Biochemist: The target is a DUF7696 family protein from Xanthomonas: MTDDATEQQRRACEARHYLRQGYTDRASVTQLLARITQQLGVASATALHQEMRRQWECRAQWQQEQTR

The starting design is a 79-residue minibinder: SREMDRALARILAALPNMTVSQARRAARRALERVARKAGGDPRVVRKGESQFRAFMILFRELRRDGIANGGEAEDDDDD

Here is the predicted structure of the unmutated complex.
């Protein structure tokens, strides 16, 4: 079965990807999550949103590390 | 269940123009439609209810703000 830690890492990386692309304001995030809901389902979109909030709260940690 | 997700995506796209109560009503009707088409299949109903709950969490959060809400305090300082 899929390891939960692996799935969490995948969601975290995906969330950081979207945040780096500028998906931070309500309009753009709403558009993204509507697309994700249509493509993958609302459960996936909700999880992505929660992870994006989590990653946003700790963004100073990974934004500096990703400057390489 | 794809029909449910498609309906929920449409409601999300209307977010600036819908209240939480309006969205809840629209999502409830979508769930009822999906359940009716499935003949009340318990798996479809349970999945739809899970989708409905996840949607309401998401809609309420997005109705309030996006990710970087405008009230975020910058770390301010620094240079």
């Amino acid at each position: 079965m899929t390891d939960d830690a692996t799935e969490q890492q995948r969601r975290a990386c995906e969330a950081r990807h979207y945040l780096r692309q500028g998906y931070t304001d309500r309009a753009s995030v709403t558009q993204l999550l509507a697309r994700i809901t249509q493509q993958l389902g609302v459960a996936s979109a909700t999880a992505l949103h929660q992870e994006m909030r989590r990653q946003w709260e700790c963004r100073a940690q990974w934004q500096q590390e990703q400057t390489r | 269940s794809r029909e449910m997700d498609r309906a929920l995506a449409r409601i999300l796209a209307a977010l600036p123009n819908m209240t939480v109560s309006q969205a809840r009503r629209a999502a409830r009707r979508a769930l009822e439609r999906v359940a009716r088409k499935a003949g009340g299949d318990p798996r479809v109903v349970r999945k739809g209810e899970s989708q409905f709950r996840a949607f309401m969490i998401l809609f309420r959060e997005l109705r309030r703000d996006g990710i970087a809400n405008g009230g975020e305090a910058e770390d301010d300082d620094d240079d």

Where do they meet?

Structural biologist: The binder's first helix lies against target Ala34, Thr37, Gln38 and Val42. Its third helix covers target Leu33, Thr46 and His49, and the following loop reaches target Thr24 and Trp56. All the complexes are modeled, and the binding outcomes are predictions, not measurements.

Biochemist: Does D5Y/L8S hurt predicted binding?

Structural biologist: Yes, so the starting design stays. In the binder's first helix, Tyr5 loses the aspartate's hydrogen bond to the backbone of target Val42, and small, polar Ser8 gives up leucine's contact with that valine. Either loss could matter.

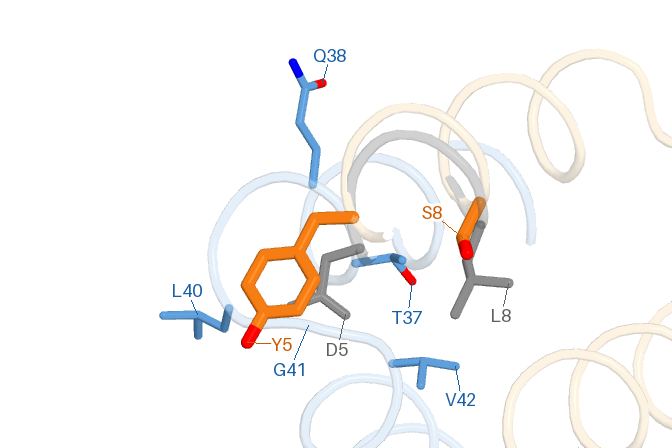
D5Y/L8S near target Thr37, Gly41 and Val42, with old side chains gray, new ones orange and target residues blue. Each close-up shows one of several predicted models, with close polar atoms joined by dashes; the description keeps to bonds found in a majority of the models.

Biochemist: Is L8I/L15M/D65E likely to make the binder stickier?

Structural biologist: No, likely far less sticky, and it is dropped. Binder Leu8 touches target Val42, Leu15 meets target Arg26 and Thr30, and Asp65 pairs with target Arg53. Their replacements look conservative, but the variant cannot be placed reliably, so the cause is unclear.

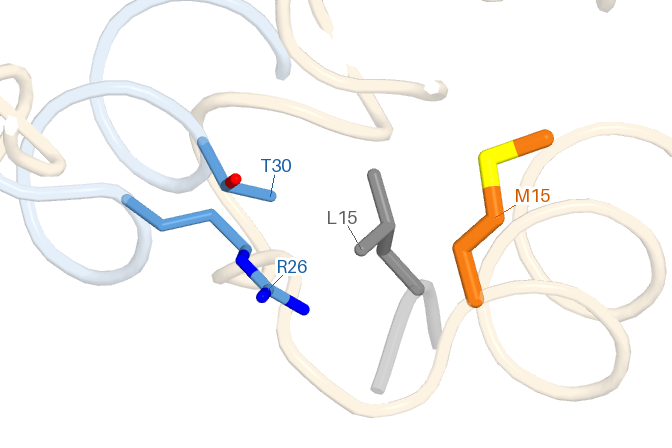
L15M laid onto the earlier design's pose, beside target Arg26 and Thr30.

Biochemist: Might A54H/R63K/I67F be expected to bind more poorly?

Structural biologist: No; it should bind better, and becomes the best design so far. In the binder's loop, Phe67 keeps isoleucine's contacts and adds target Leu19 and His49, plus a backbone hydrogen bond to Trp56. The larger ring plausibly fills this mostly hydrophobic pocket better. On the third helix, His54 adds packing against target Val42, Ala43 and Thr46, while Lys63 makes a backbone hydrogen bond to target Arg26. No single change can take the credit.

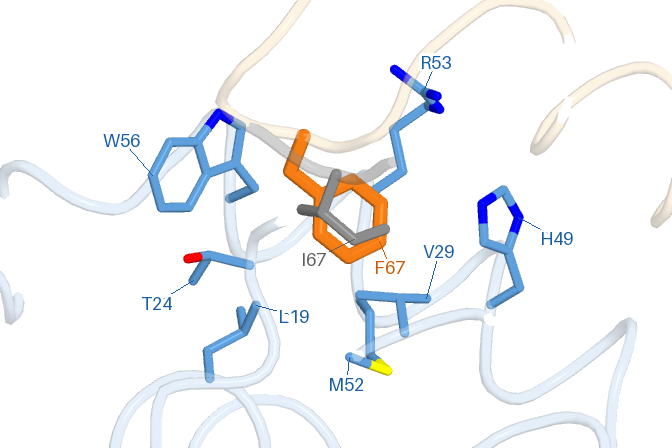
I67F among target Leu19, Val29, His49, Met52 and Trp56.

Biochemist: How would you tag D5Y/Q51N/L58A: better, worse or tie?

Structural biologist: Worse, by prediction, so it is set aside. Binder Leu58 reaches target Leu33, Ala45, Thr46 and His49, whereas alanine only grazes Thr46, probably leaving a gap. Binder Tyr5 again loses the hydrogen bond to target Val42, though Asn51 keeps glutamine's contact there.

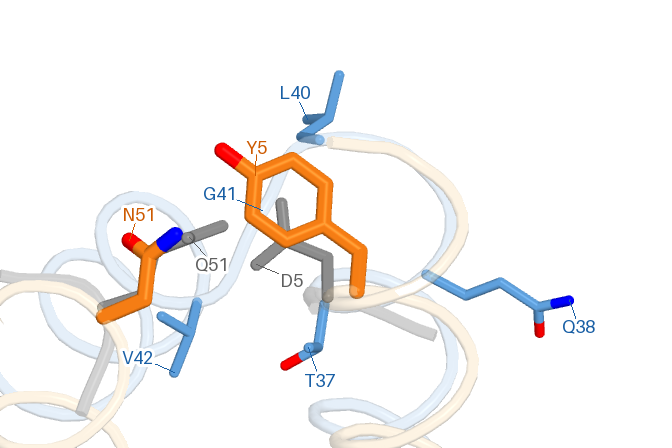
D5Y and Q51N near target Gly41 and Val42.

Biochemist: Does A14N/A68L hurt binding?

Structural biologist: No, predicted binding is essentially unchanged, and ties aren't carried forward. Binder position 14 has no steady contact either way. Leu68 gains target Met52 and Arg53 but loses the backbone hydrogen bond to Thr24, while binder Phe67 loses some packing. Gains and losses may cancel.

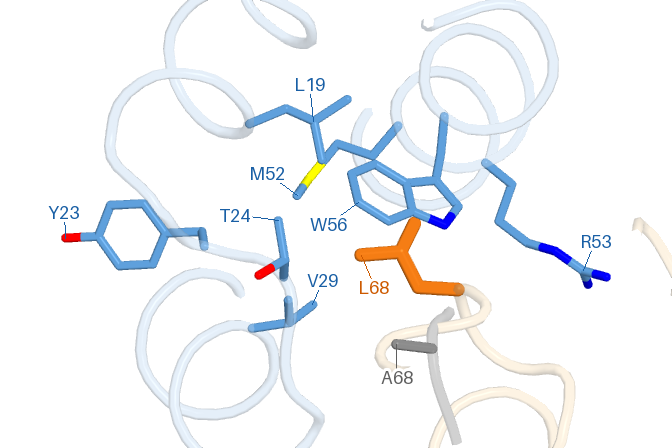
A68L near target Thr24, Met52 and Trp56, with the old binder laid onto the new pose.

Biochemist: Is L12Y/A68L likely to make it stickier?

Structural biologist: No, likely far less sticky. On the first helix, Tyr12 trades target Leu33 for Thr37, and in the loop Leu68 loses the bond to target Thr24. Since A68L is tolerated in the previous step, suspicion falls on the bulkier, more polar tyrosine. Neither is kept.

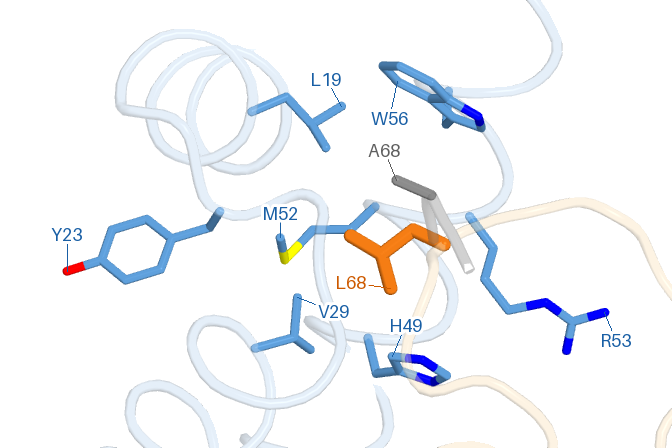
A68L near target Met52 and Trp56, with the old binder laid onto the new pose.

Biochemist: Might A9L/I57E bind more poorly?

Structural biologist: Yes, poorer binding is expected, so both are dropped. Binder Leu9 meets target Ala34, Thr37 and Gln38 just as alanine does, and Glu57 gains a hydrogen bond to target Gln50. Binder Leu58 loses target Ala45, but the contacts don't clearly explain the decline.

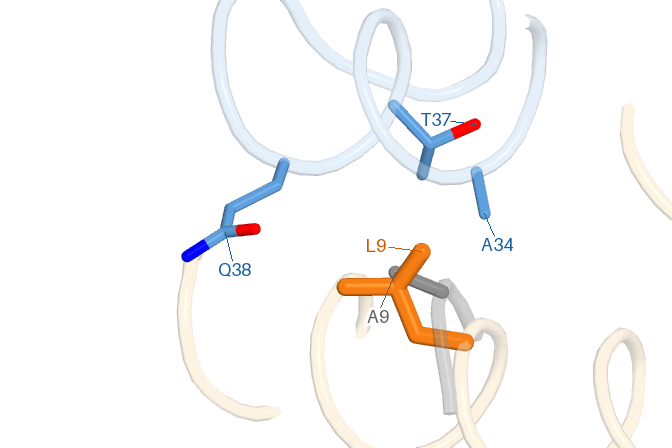
A9L beside target Ala34, Thr37 and Gln38.

Biochemist: Better, worse or tie for D5E/A9Q/A68V?

Structural biologist: Predicted worse, and not kept. Binder Glu5 retains the charge but loses the bond to target Val42, suggesting that length matters. Gln9 loses target Thr37, and Val68 touches target Thr24 without alanine's backbone hydrogen bond.

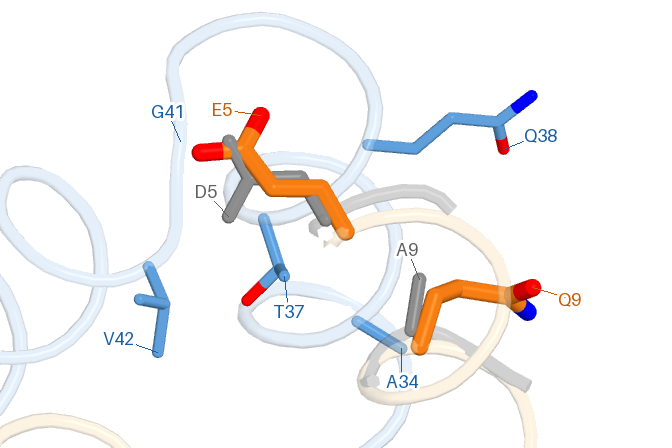
A9Q and D5E near target Ala34, Thr37, Gln38 and Val42.

Biochemist: Does F55G/L58M hurt binding?

Structural biologist: No, modeled binding is about the same, so the best design so far stands. Binder Phe55 only skims target Val42, which may make its ring dispensable. Met58 loses target His49 but still covers Leu33, Ala45 and Thr46, as suits a long hydrophobic side chain.

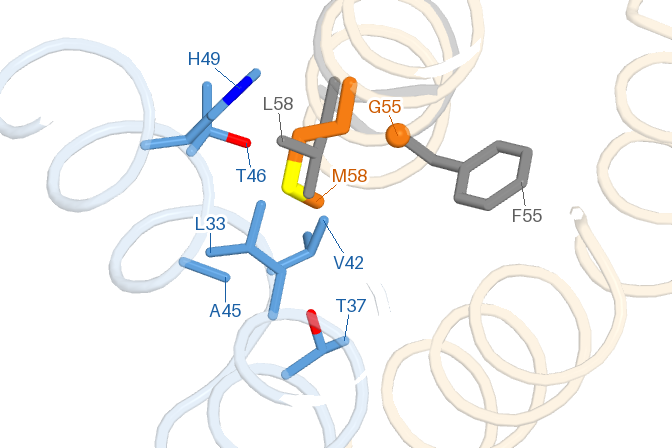
L58M and F55G near target Leu33, Val42, Ala45 and Thr46.

Biochemist: Is G66V/A73S likely to make it stickier?

Structural biologist: No, likely unchanged, and neither loop change is kept. Val66 adds packing against target Asp25, Arg26 and Val29, perhaps offset by binder Asp65 losing its salt bridge and Ala68 losing target Trp56. Binder position 73 makes no lasting contact.

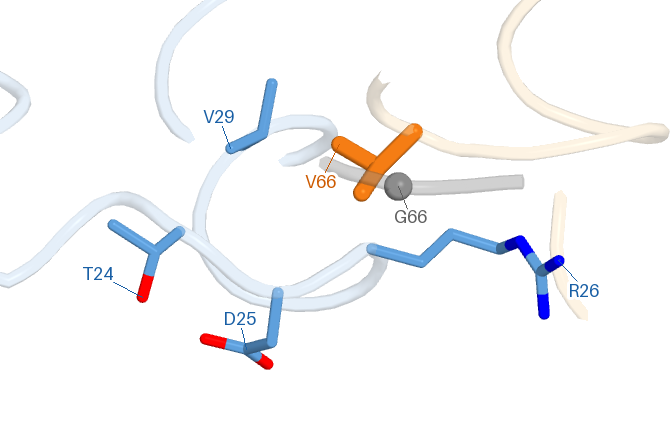
G66V beside target Thr24, Asp25, Arg26 and Val29.

Biochemist: Might D5S/D65R/A68E bind more poorly?

Structural biologist: No; predicted binding is similar, so nothing is adopted. Binder Ser5 loses the bond to target Val42, and Arg65 puts a positive charge beside target Arg53 in place of a salt bridge. Glu68 may compensate, keeping the backbone bond to target Thr24 and adding another hydrogen bond to it.

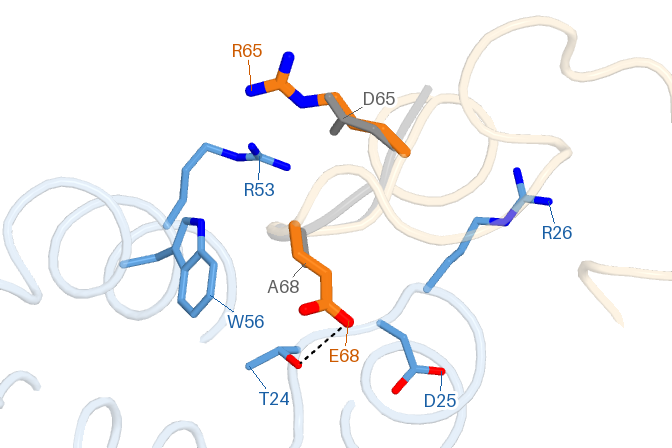
A68E and D65R near target Thr24, Arg53 and Trp56.

Biochemist: Which tag fits V20I/V34I/I57Q: better, worse or tie?

Structural biologist: A predicted tie, leaving the design as it is. Binder positions 20 and 34, on the second helix, have no steady target contact, and Gln57 only brushes target Thr46 and Gln50, as isoleucine does.

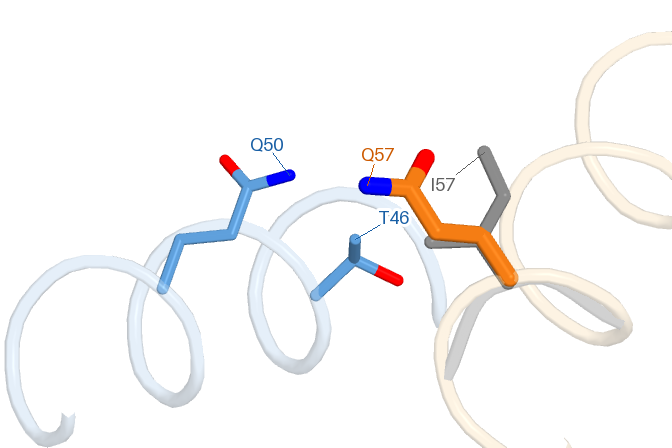
I57Q beside target Thr46 and Gln50.

Biochemist: Does R2S/A13E hurt binding?

Structural biologist: No, it is predicted to help, giving a new best design so far. The reason is uncertain: binder position 2 has no steady contact, and position 13 just grazes target Ala34, before and after. The effect may be indirect, since binder Ser1 gains a hydrogen bond to the backbone of target Gln38, and Asp5 now rests against target Thr37.

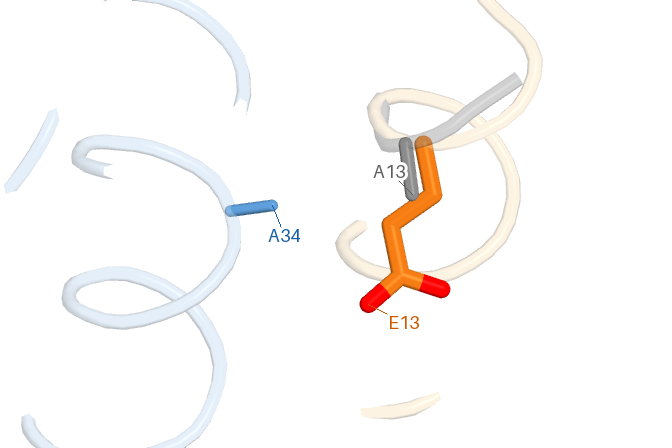
A13E beside target Ala34.

Biochemist: Is E13D/L62F likely to make it stickier?

Structural biologist: No, likely far less sticky, so it is dropped. Binder Asp13 remains peripheral. Phe62 keeps leucine's contacts with target Val29, Leu33 and His49 and adds Thr30 and a backbone bond to Arg26. However, binder Leu58 loses target Leu33, and Phe67 loses its backbone bond to target Thr24. The new ring may crowd its neighbors.

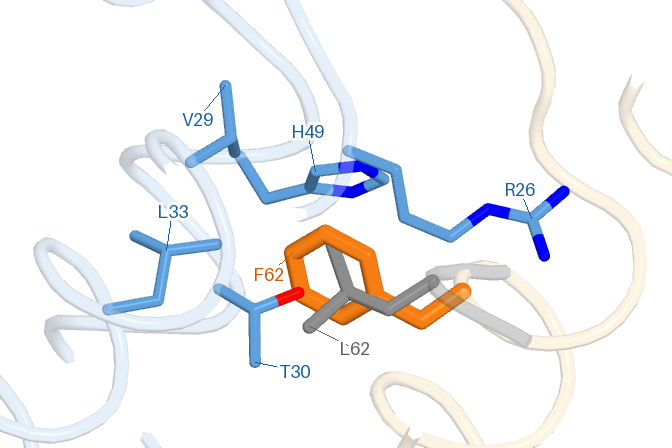
L62F among target Val29, Thr30, Leu33 and His49.

Biochemist: Might L12P/L58K/E61K bind more poorly?

Structural biologist: Yes, far poorer binding is expected, and it is discarded. With no dependable complex, the reasons are inferences. Pro12 could disrupt the binder's first helix by target Ala34, Lys58 brings charge to the hydrophobic patch around target Leu33, and Lys61 replaces a salt-bridge partner of target Arg53 with a like charge.

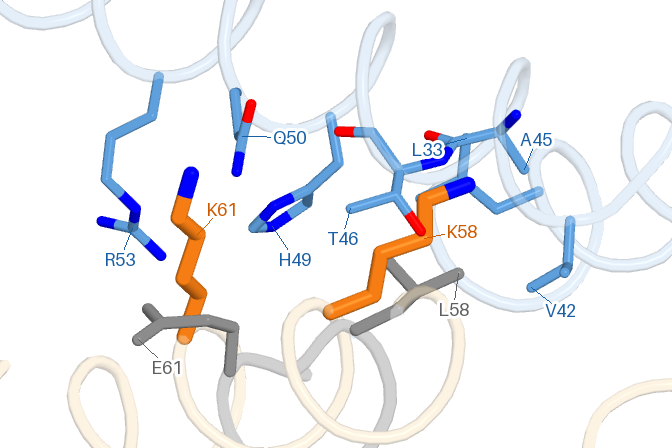
L58K and E61K laid onto the earlier design's pose, near target Leu33, His49 and Arg53.

Biochemist: Better, worse or tie for R6F/F55K/F67V?

Structural biologist: Predicted far worse, and not kept. The variant's placement is too uncertain to read contacts from. Binder Arg6 and Phe55 only skim target Gln38 and Val42, while Phe67 is extensively engaged, so losing that ring is a plausible contributor.

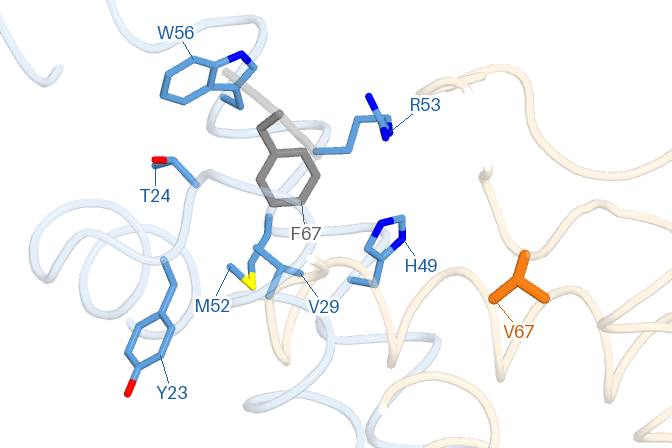
F67V laid onto the earlier design's pose, near target Val29, Met52 and Trp56.

Biochemist: Does L58V/L62M/F67V hurt binding?

Structural biologist: Yes, predicted binding weakens. The shorter Val58 loses target Leu33 and Ala45, and Val67 loses target Leu19 and His49. Met62 adds target Arg26 and Thr30, apparently without making up the difference, so these changes are dropped.

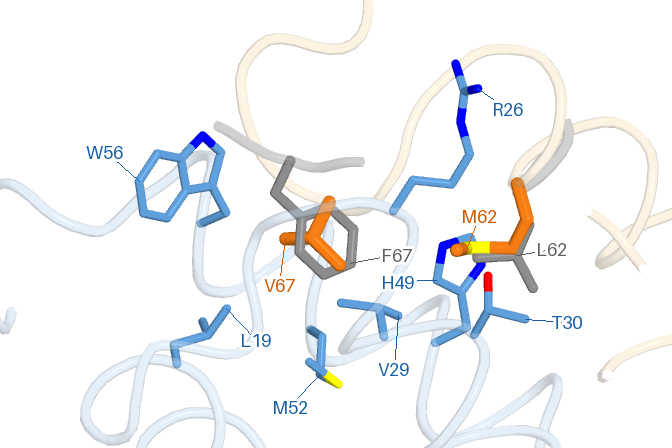
F67V and L62M near target Leu19, Arg26, Val29 and His49.

Biochemist: Which design is best overall?

Structural biologist: The one carrying R2S/A13E/A54H/R63K/I67F, predicted to bind far better than the start: SSEMDRALARILEALPNMTVSQARRAARRALERVARKAGGDPRVVRKGESQFRHFMILFRELKRDGFANGGEAEDDDDD

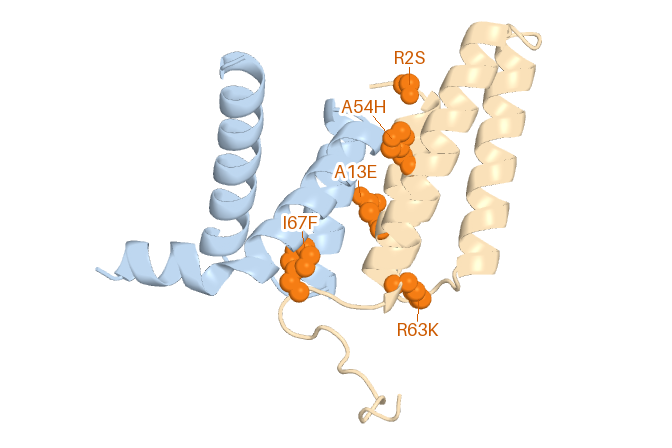
The final complex, with the target pale blue, the binder pale orange and side chains that differ from the start as orange spheres.

Biochemist: What does this target want from a binder?

Structural biologist: The predictions favor well-fitted hydrophobic side chains at the center: binder Phe67 among target Leu19, Val29, Met52 and Trp56, with Leu62 and either leucine or methionine at 58 over target Leu33. Binder His54 extends that surface toward target Val42. On the first helix, they favor keeping Leu8, Ala9 and Leu12, with Asp5 bonding to the target backbone, although a variant with serine there ties.

The favored loop pairs its backbone with target Thr24. Binder Glu61 and Asp65 complement target Arg53, though the Asp65 bridge appears expendable. Variants that shrink binder positions 58 or 67, put aromatic rings at 5, 12 or 62, or combine a helix proline with lysines at 58 and 61 all fare worse. Because every step bundles changes, these preferences remain inferences.